# Nanobody mutations at an interface with an Mth938-like domain

The target was an Mth938-like domain-containing protein, or one domain of it: MKITHYSFGKIVVDGNEYTQDLIVFPDKIFPSWWRKEGHCLCIEDLAEVLKNNVNILVVGTGAYERMRVPASLIEELKQKGIETFVSNTEKAVDLFNQFMDEGKNVAGAFHLTC

The starting nanobody, numbered sequentially along its chain, was: DVQLVESGGGLVQPGGSLRLSCAASGRTFSLLNMGWFRQAPGKEREFVVAILPDGGTDDAVSLEGRFTISRDNAKNTVYLQINSLRPEDTAVYYCASSNILLESSARQAEEYLYWGQGTLVTVSS

All structures and binding outcomes described here were computed, and none was measured.

## The charged side chains of CDR3

Variant Glu111→Asp gave a gain in predicted affinity. The binder's Glu111 had only grazed target Val69, whereas the shorter aspartate formed a salt bridge with target loop residue Arg68, suggesting a better placement of the same charge. Elsewhere, binder Asp1 no longer sat near the like charge of target Glu75. This variant became the template, the best design so far, on which further mutations were made.

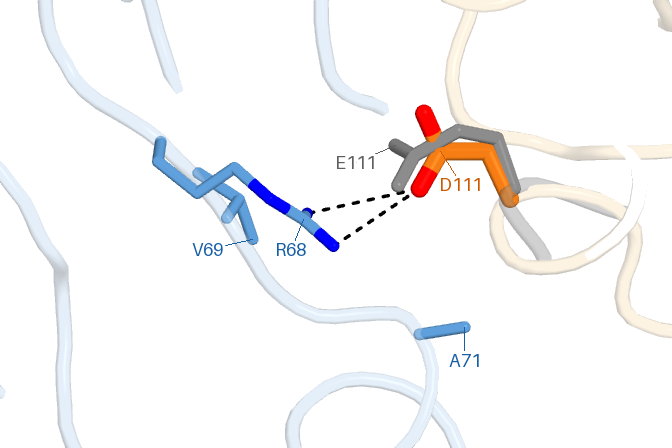
Glu111→Asp is shown with the old side chain in gray, the new one in orange, and target Arg68, Val69 and Ala71 in blue. Each close-up shows one of several predicted models, with close polar atoms joined by dashes; the text counts only contacts that most of the models share.

## CDR1 and the target's strands

The Arg27→Gln variant showed no predicted gain or loss. Binder Arg27 had been near the positive charge of target Lys104, while glutamine made no lasting contact. Any repulsion relieved was apparently minor, and the template kept Arg27.

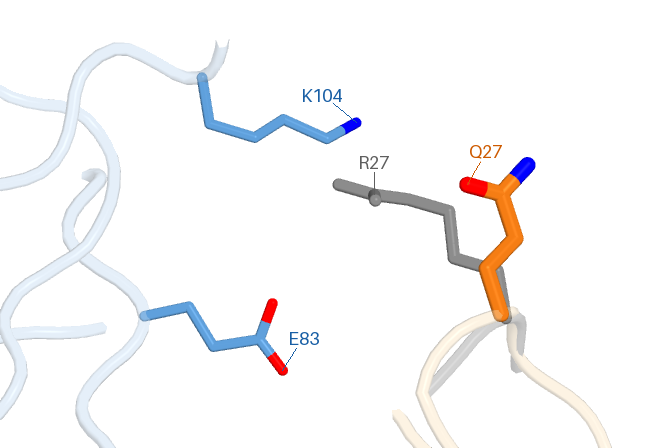
Arg27→Gln is shown with target Glu83 and Lys104.

The binder with Thr28→Arg was predicted to outbind the template. Threonine had rested against target Phe85. Arginine preserved that contact and also reached target Glu83, packing against it and forming a salt bridge, which probably outweighed its closeness to the like charge of target Lys104. Binder Leu31 and Leu113 also gained contacts with target Leu95 and Glu75, respectively. Arg28 was carried forward.

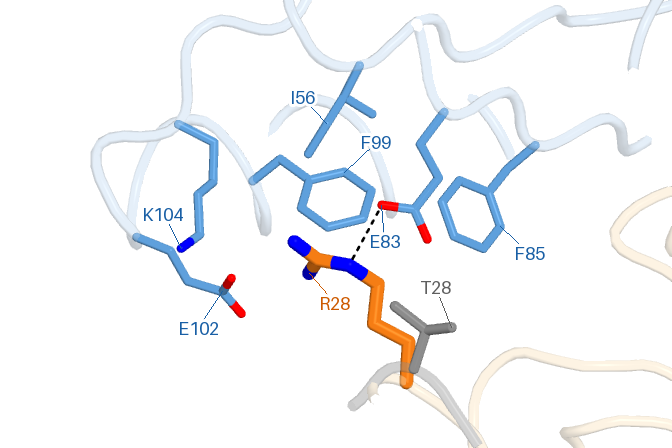
Thr28→Arg is shown among target residues including Glu83, Phe85, Phe99 and Lys104.

## Along the CDR3 and CDR1 loops

With Gln108→Arg, the binder was expected to bind equally well. Neither side chain at this CDR3 position engaged the target consistently, so the added charge had no evident partner. Gln108 stayed.

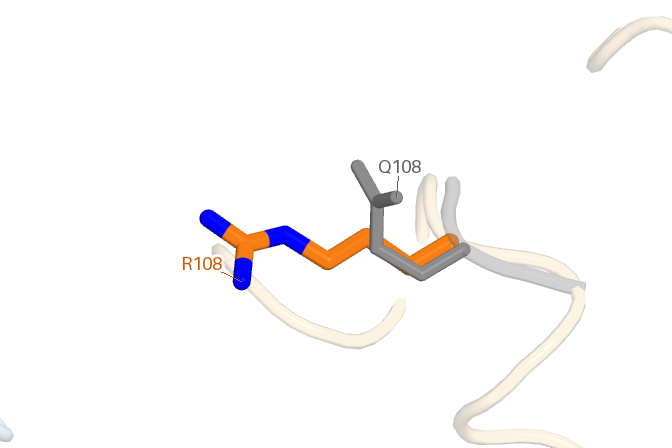
Gln108→Arg is shown with no target residue near enough to draw.

In the Leu102→Val variant, modelled recognition of the target was intact. This CDR3 leucine had lain against target Thr61, Glu65, Val86 and Ser87, where loop and strand residues met. The smaller valine reached only Glu65 and Ser87, suggesting that the other contacts were dispensable. With no gain, the template retained leucine.

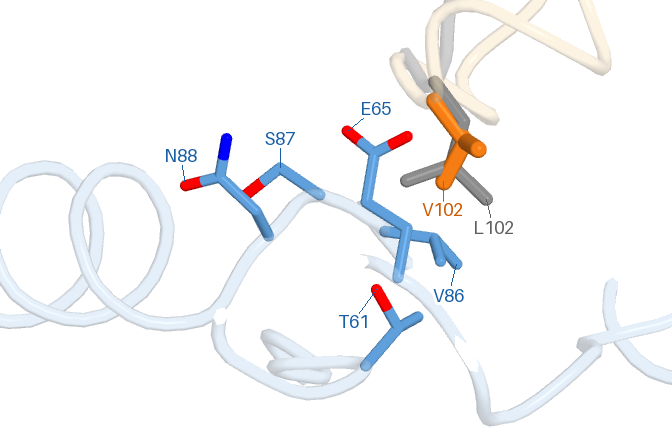
Leu102→Val is shown with target Thr61, Glu65, Val86, Ser87 and Asn88.

There was reason to expect that Leu31→Met made binding neither stronger nor weaker. In CDR1, Leu31 had touched a hydrophobic patch formed by target strand residue Phe85 and helix residues Leu95 and Phe99. Methionine lost Phe85 but held the helix contacts, and as another nonpolar side chain it plausibly covered the patch well enough. It was not adopted.

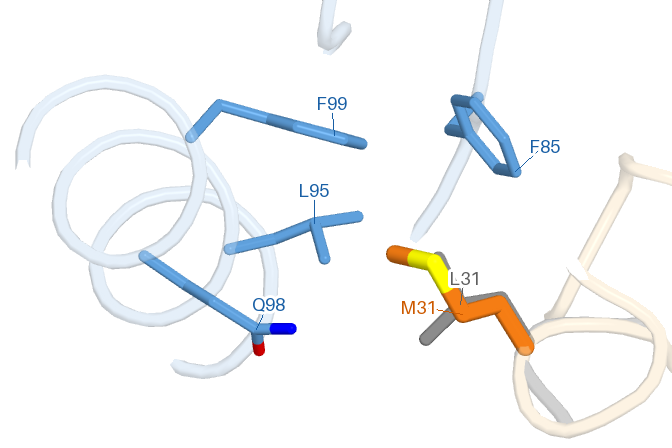
Leu31→Met is shown with target Phe85, Leu95, Gln98 and Phe99.

Variant Leu113→Thr brought a loss in predicted affinity. In CDR3, Leu113 had nestled against Ala71, Ile74 and Glu75 on a target helix. Threonine merely brushed Glu75, and binder Leu102 also lost its contact with target Val86. The shorter, more polar side chain probably left the helix's nonpolar face poorly covered. Leu113 was retained.

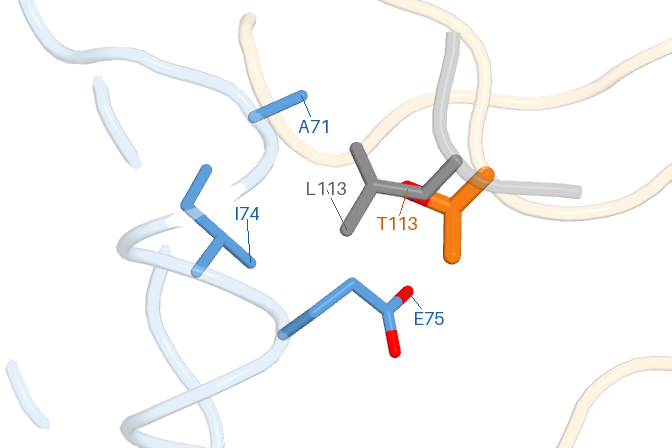
Leu113→Thr is shown with target Ala71, Ile74 and Glu75.

The Arg27→Glu variant came out level with the template in predicted binding. In this template, binder Arg27 had no persistent target contact, and glutamate made none either, despite a charge that could suit target Lys104. Together with the glutamine result, this suggested that charge mattered little here. Arg27 remained.

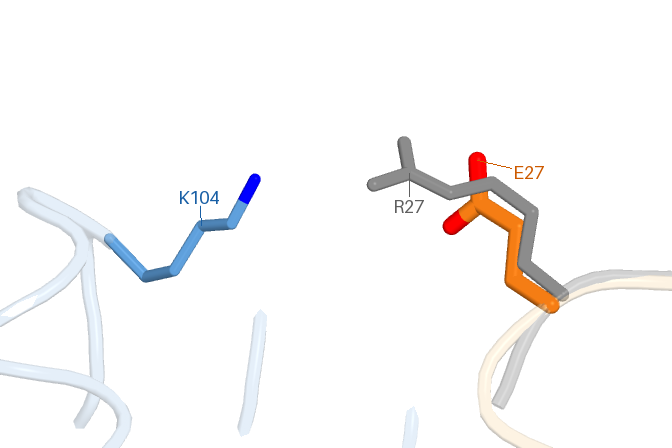
Arg27→Glu is shown with target Lys104.

## CDR3 beside target Glu65 and Arg68

The binder with Leu102→Thr was predicted to match the template. Like valine, which it resembles in shape, threonine touched target Glu65 and Ser87 and gave up Thr61 and Val86. The site thus seemed to accept a small side chain even with a hydroxyl group. The template was unchanged.

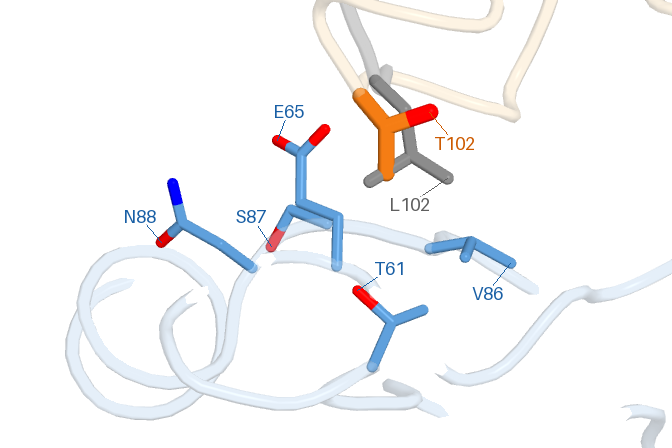
Leu102→Thr is shown with target Thr61, Glu65, Val86, Ser87 and Asn88.

With Leu102→Tyr, the binder was expected to bind far worse. Tyrosine met the same target residues as leucine, namely Thr61, Glu65, Val86 and Ser87, so the contacts alone did not explain the drop. Since smaller residues had been tolerated, the bulky, rigid ring may have been hard to accommodate. The mutation was discarded.

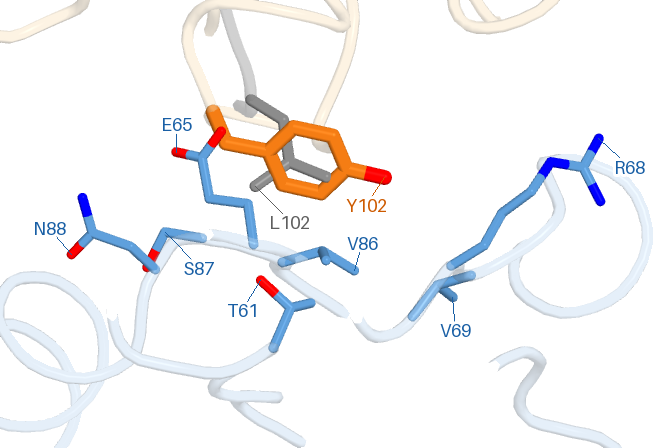
Leu102→Tyr is shown among target residues including Thr61, Glu65, Val86 and Ser87.

In the Leu102→Arg variant, computed recognition of the target was much poorer. Arginine formed a hydrogen bond to the backbone of target Glu65 and lay against Glu65 and Ser87, but lost Thr61 and Val86. The salt bridge from binder Asp111 to target Arg68 also disappeared, as did the contact of binder Leu113 with target Glu75. An oversized side chain may have disturbed the seating of CDR3, at a cost that the hydrogen bond could not repay. Leucine stayed.

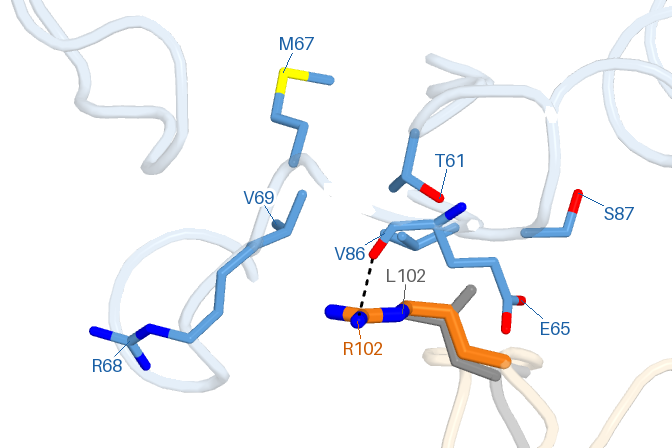
Leu102→Arg is shown among target residues including Glu65, Arg68, Val86 and Ser87.

Glu110→Tyr was expected to make binding neither stronger nor weaker. Binder Glu110 had made only glancing contact with target Ala71. Tyrosine leaned against target Arg68, a common partner for aromatic rings, while binder Leu113 lost touch with target Glu75. These changes may have offset each other, and Glu110 was kept.

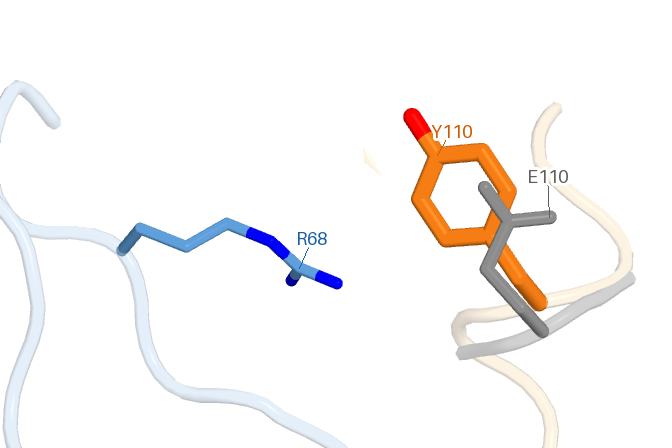
Glu110→Tyr is shown with target Arg68.

Variant Glu103→Asn left predicted affinity about where it was. Both binder side chains only skimmed target Glu65, which may explain why removing a negative charge near that acidic residue brought no benefit. The mutation was set aside.

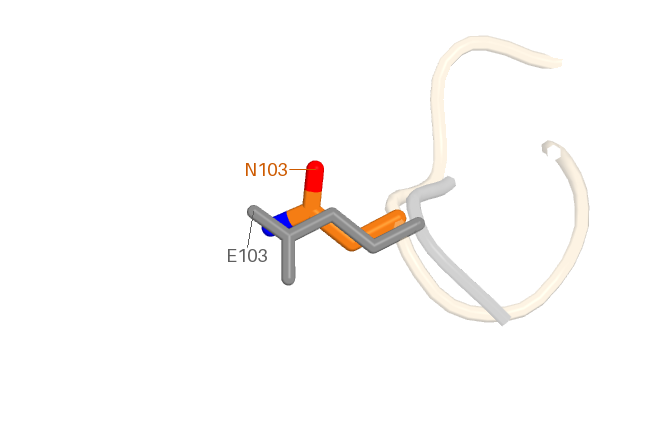
Glu103→Asn is shown without target residues, none being close enough to draw.

## CDR1 beyond Leu31

The Asn33→Thr variant was predicted to bind the target better. Neither asparagine nor threonine held a contact with the target, so the contacts offered no explanation. The β-branched threonine might have influenced the shape of the binder's own loops, although this was conjecture. Thr33 joined Arg28 and Asp111 in the template.

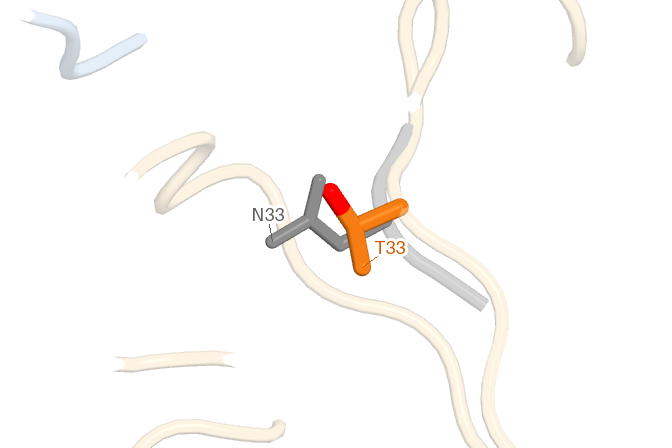
Asn33→Thr is shown with no target residue within drawing range.

## CDR3 and the target loop at Glu65

The binder with Glu103→Ile matched the new template in predicted binding. Glutamate's faint contact with target Glu65 vanished, and isoleucine found no stable partner. With polar and nonpolar replacements both tolerated, this side chain appeared to contribute little. Glu103 remained.

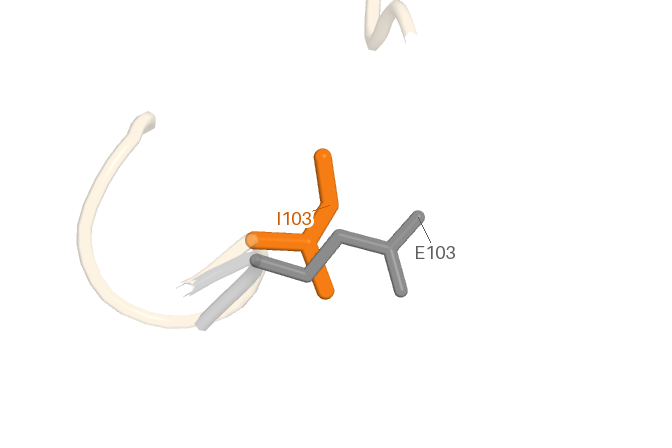
Glu103→Ile is shown with no target residue near enough to include.

With Leu102→Phe, the binder was expected to bind much more weakly. Phenylalanine maintained contact with target Glu65, Val86 and Ser87 but lost Thr61. That loss was unlikely to be the cause, since valine and threonine had shared it without penalty. Phenylalanine also lacks tyrosine's hydroxyl and arginine's charge, leaving excess size as the simplest inference consistent with every variant here. Leu102 was retained.

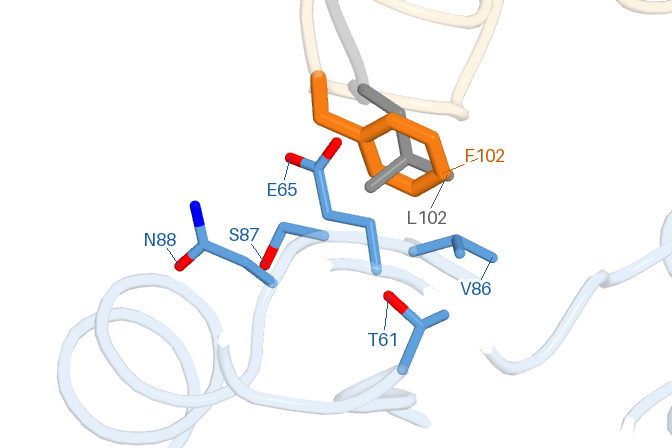
Leu102→Phe is shown with target Thr61, Glu65, Val86, Ser87 and Asn88.

## The whole interface

The best design carried Thr28→Arg/Asn33→Thr/Glu111→Asp. It was predicted to bind far better than the starting nanobody, and its interface was modelled with confidence.

Its sequence was: DVQLVESGGGLVQPGGSLRLSCAASGRRFSLLTMGWFRQAPGKEREFVVAILPDGGTDDAVSLEGRFTISRDNAKNTVYLQINSLRPEDTAVYYCASSNILLESSARQAEDYLYWGQGTLVTVSS

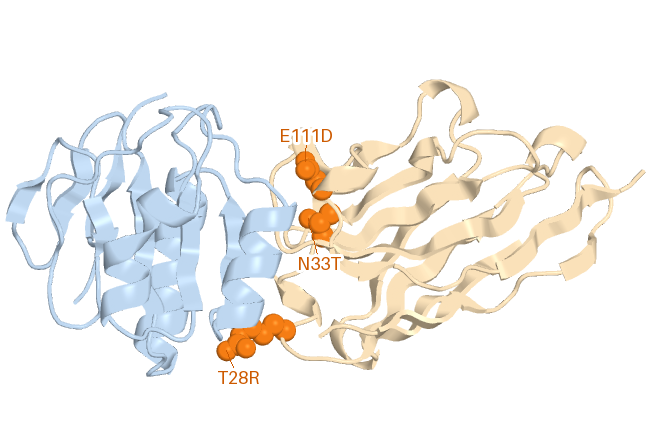
The whole complex is shown with the target in pale blue, the binder in pale orange, and the side chains of binder Arg28, Thr33 and Asp111 as orange spheres.

The predictions favored a binder whose CDR3 ran along a target strand. Binder Asn99 and Leu101 made backbone hydrogen bonds with target Val86, Asn99 also bonded to the backbone of target Thr84, and binder Ile100 covered target Ala71, Ile74 and Val86. Around them, binder Asp1 and Tyr114 engaged target Lys78, and binder Asp54 paired with target Lys91. None of these positions was mutated, so their importance was inferred from structure alone.

Among the binder positions varied, the predictions favored arginine at 28 facing target Glu83, aspartate at 111 facing target Arg68, and threonine at 33 for reasons unresolved. Leucine at 113 suited the target helix, and either leucine or methionine at 31 suited the hydrophobic patch. The mutations tried at binder positions 27, 103, 108 and 110 made little difference, although Arg27 did form a salt bridge with target Glu83 in the final model.

At binder position 102, the predictions favored a small or medium side chain such as leucine, valine or threonine. They argued against shortening Leu113 to threonine, and most strongly against placing tyrosine, phenylalanine or arginine at 102.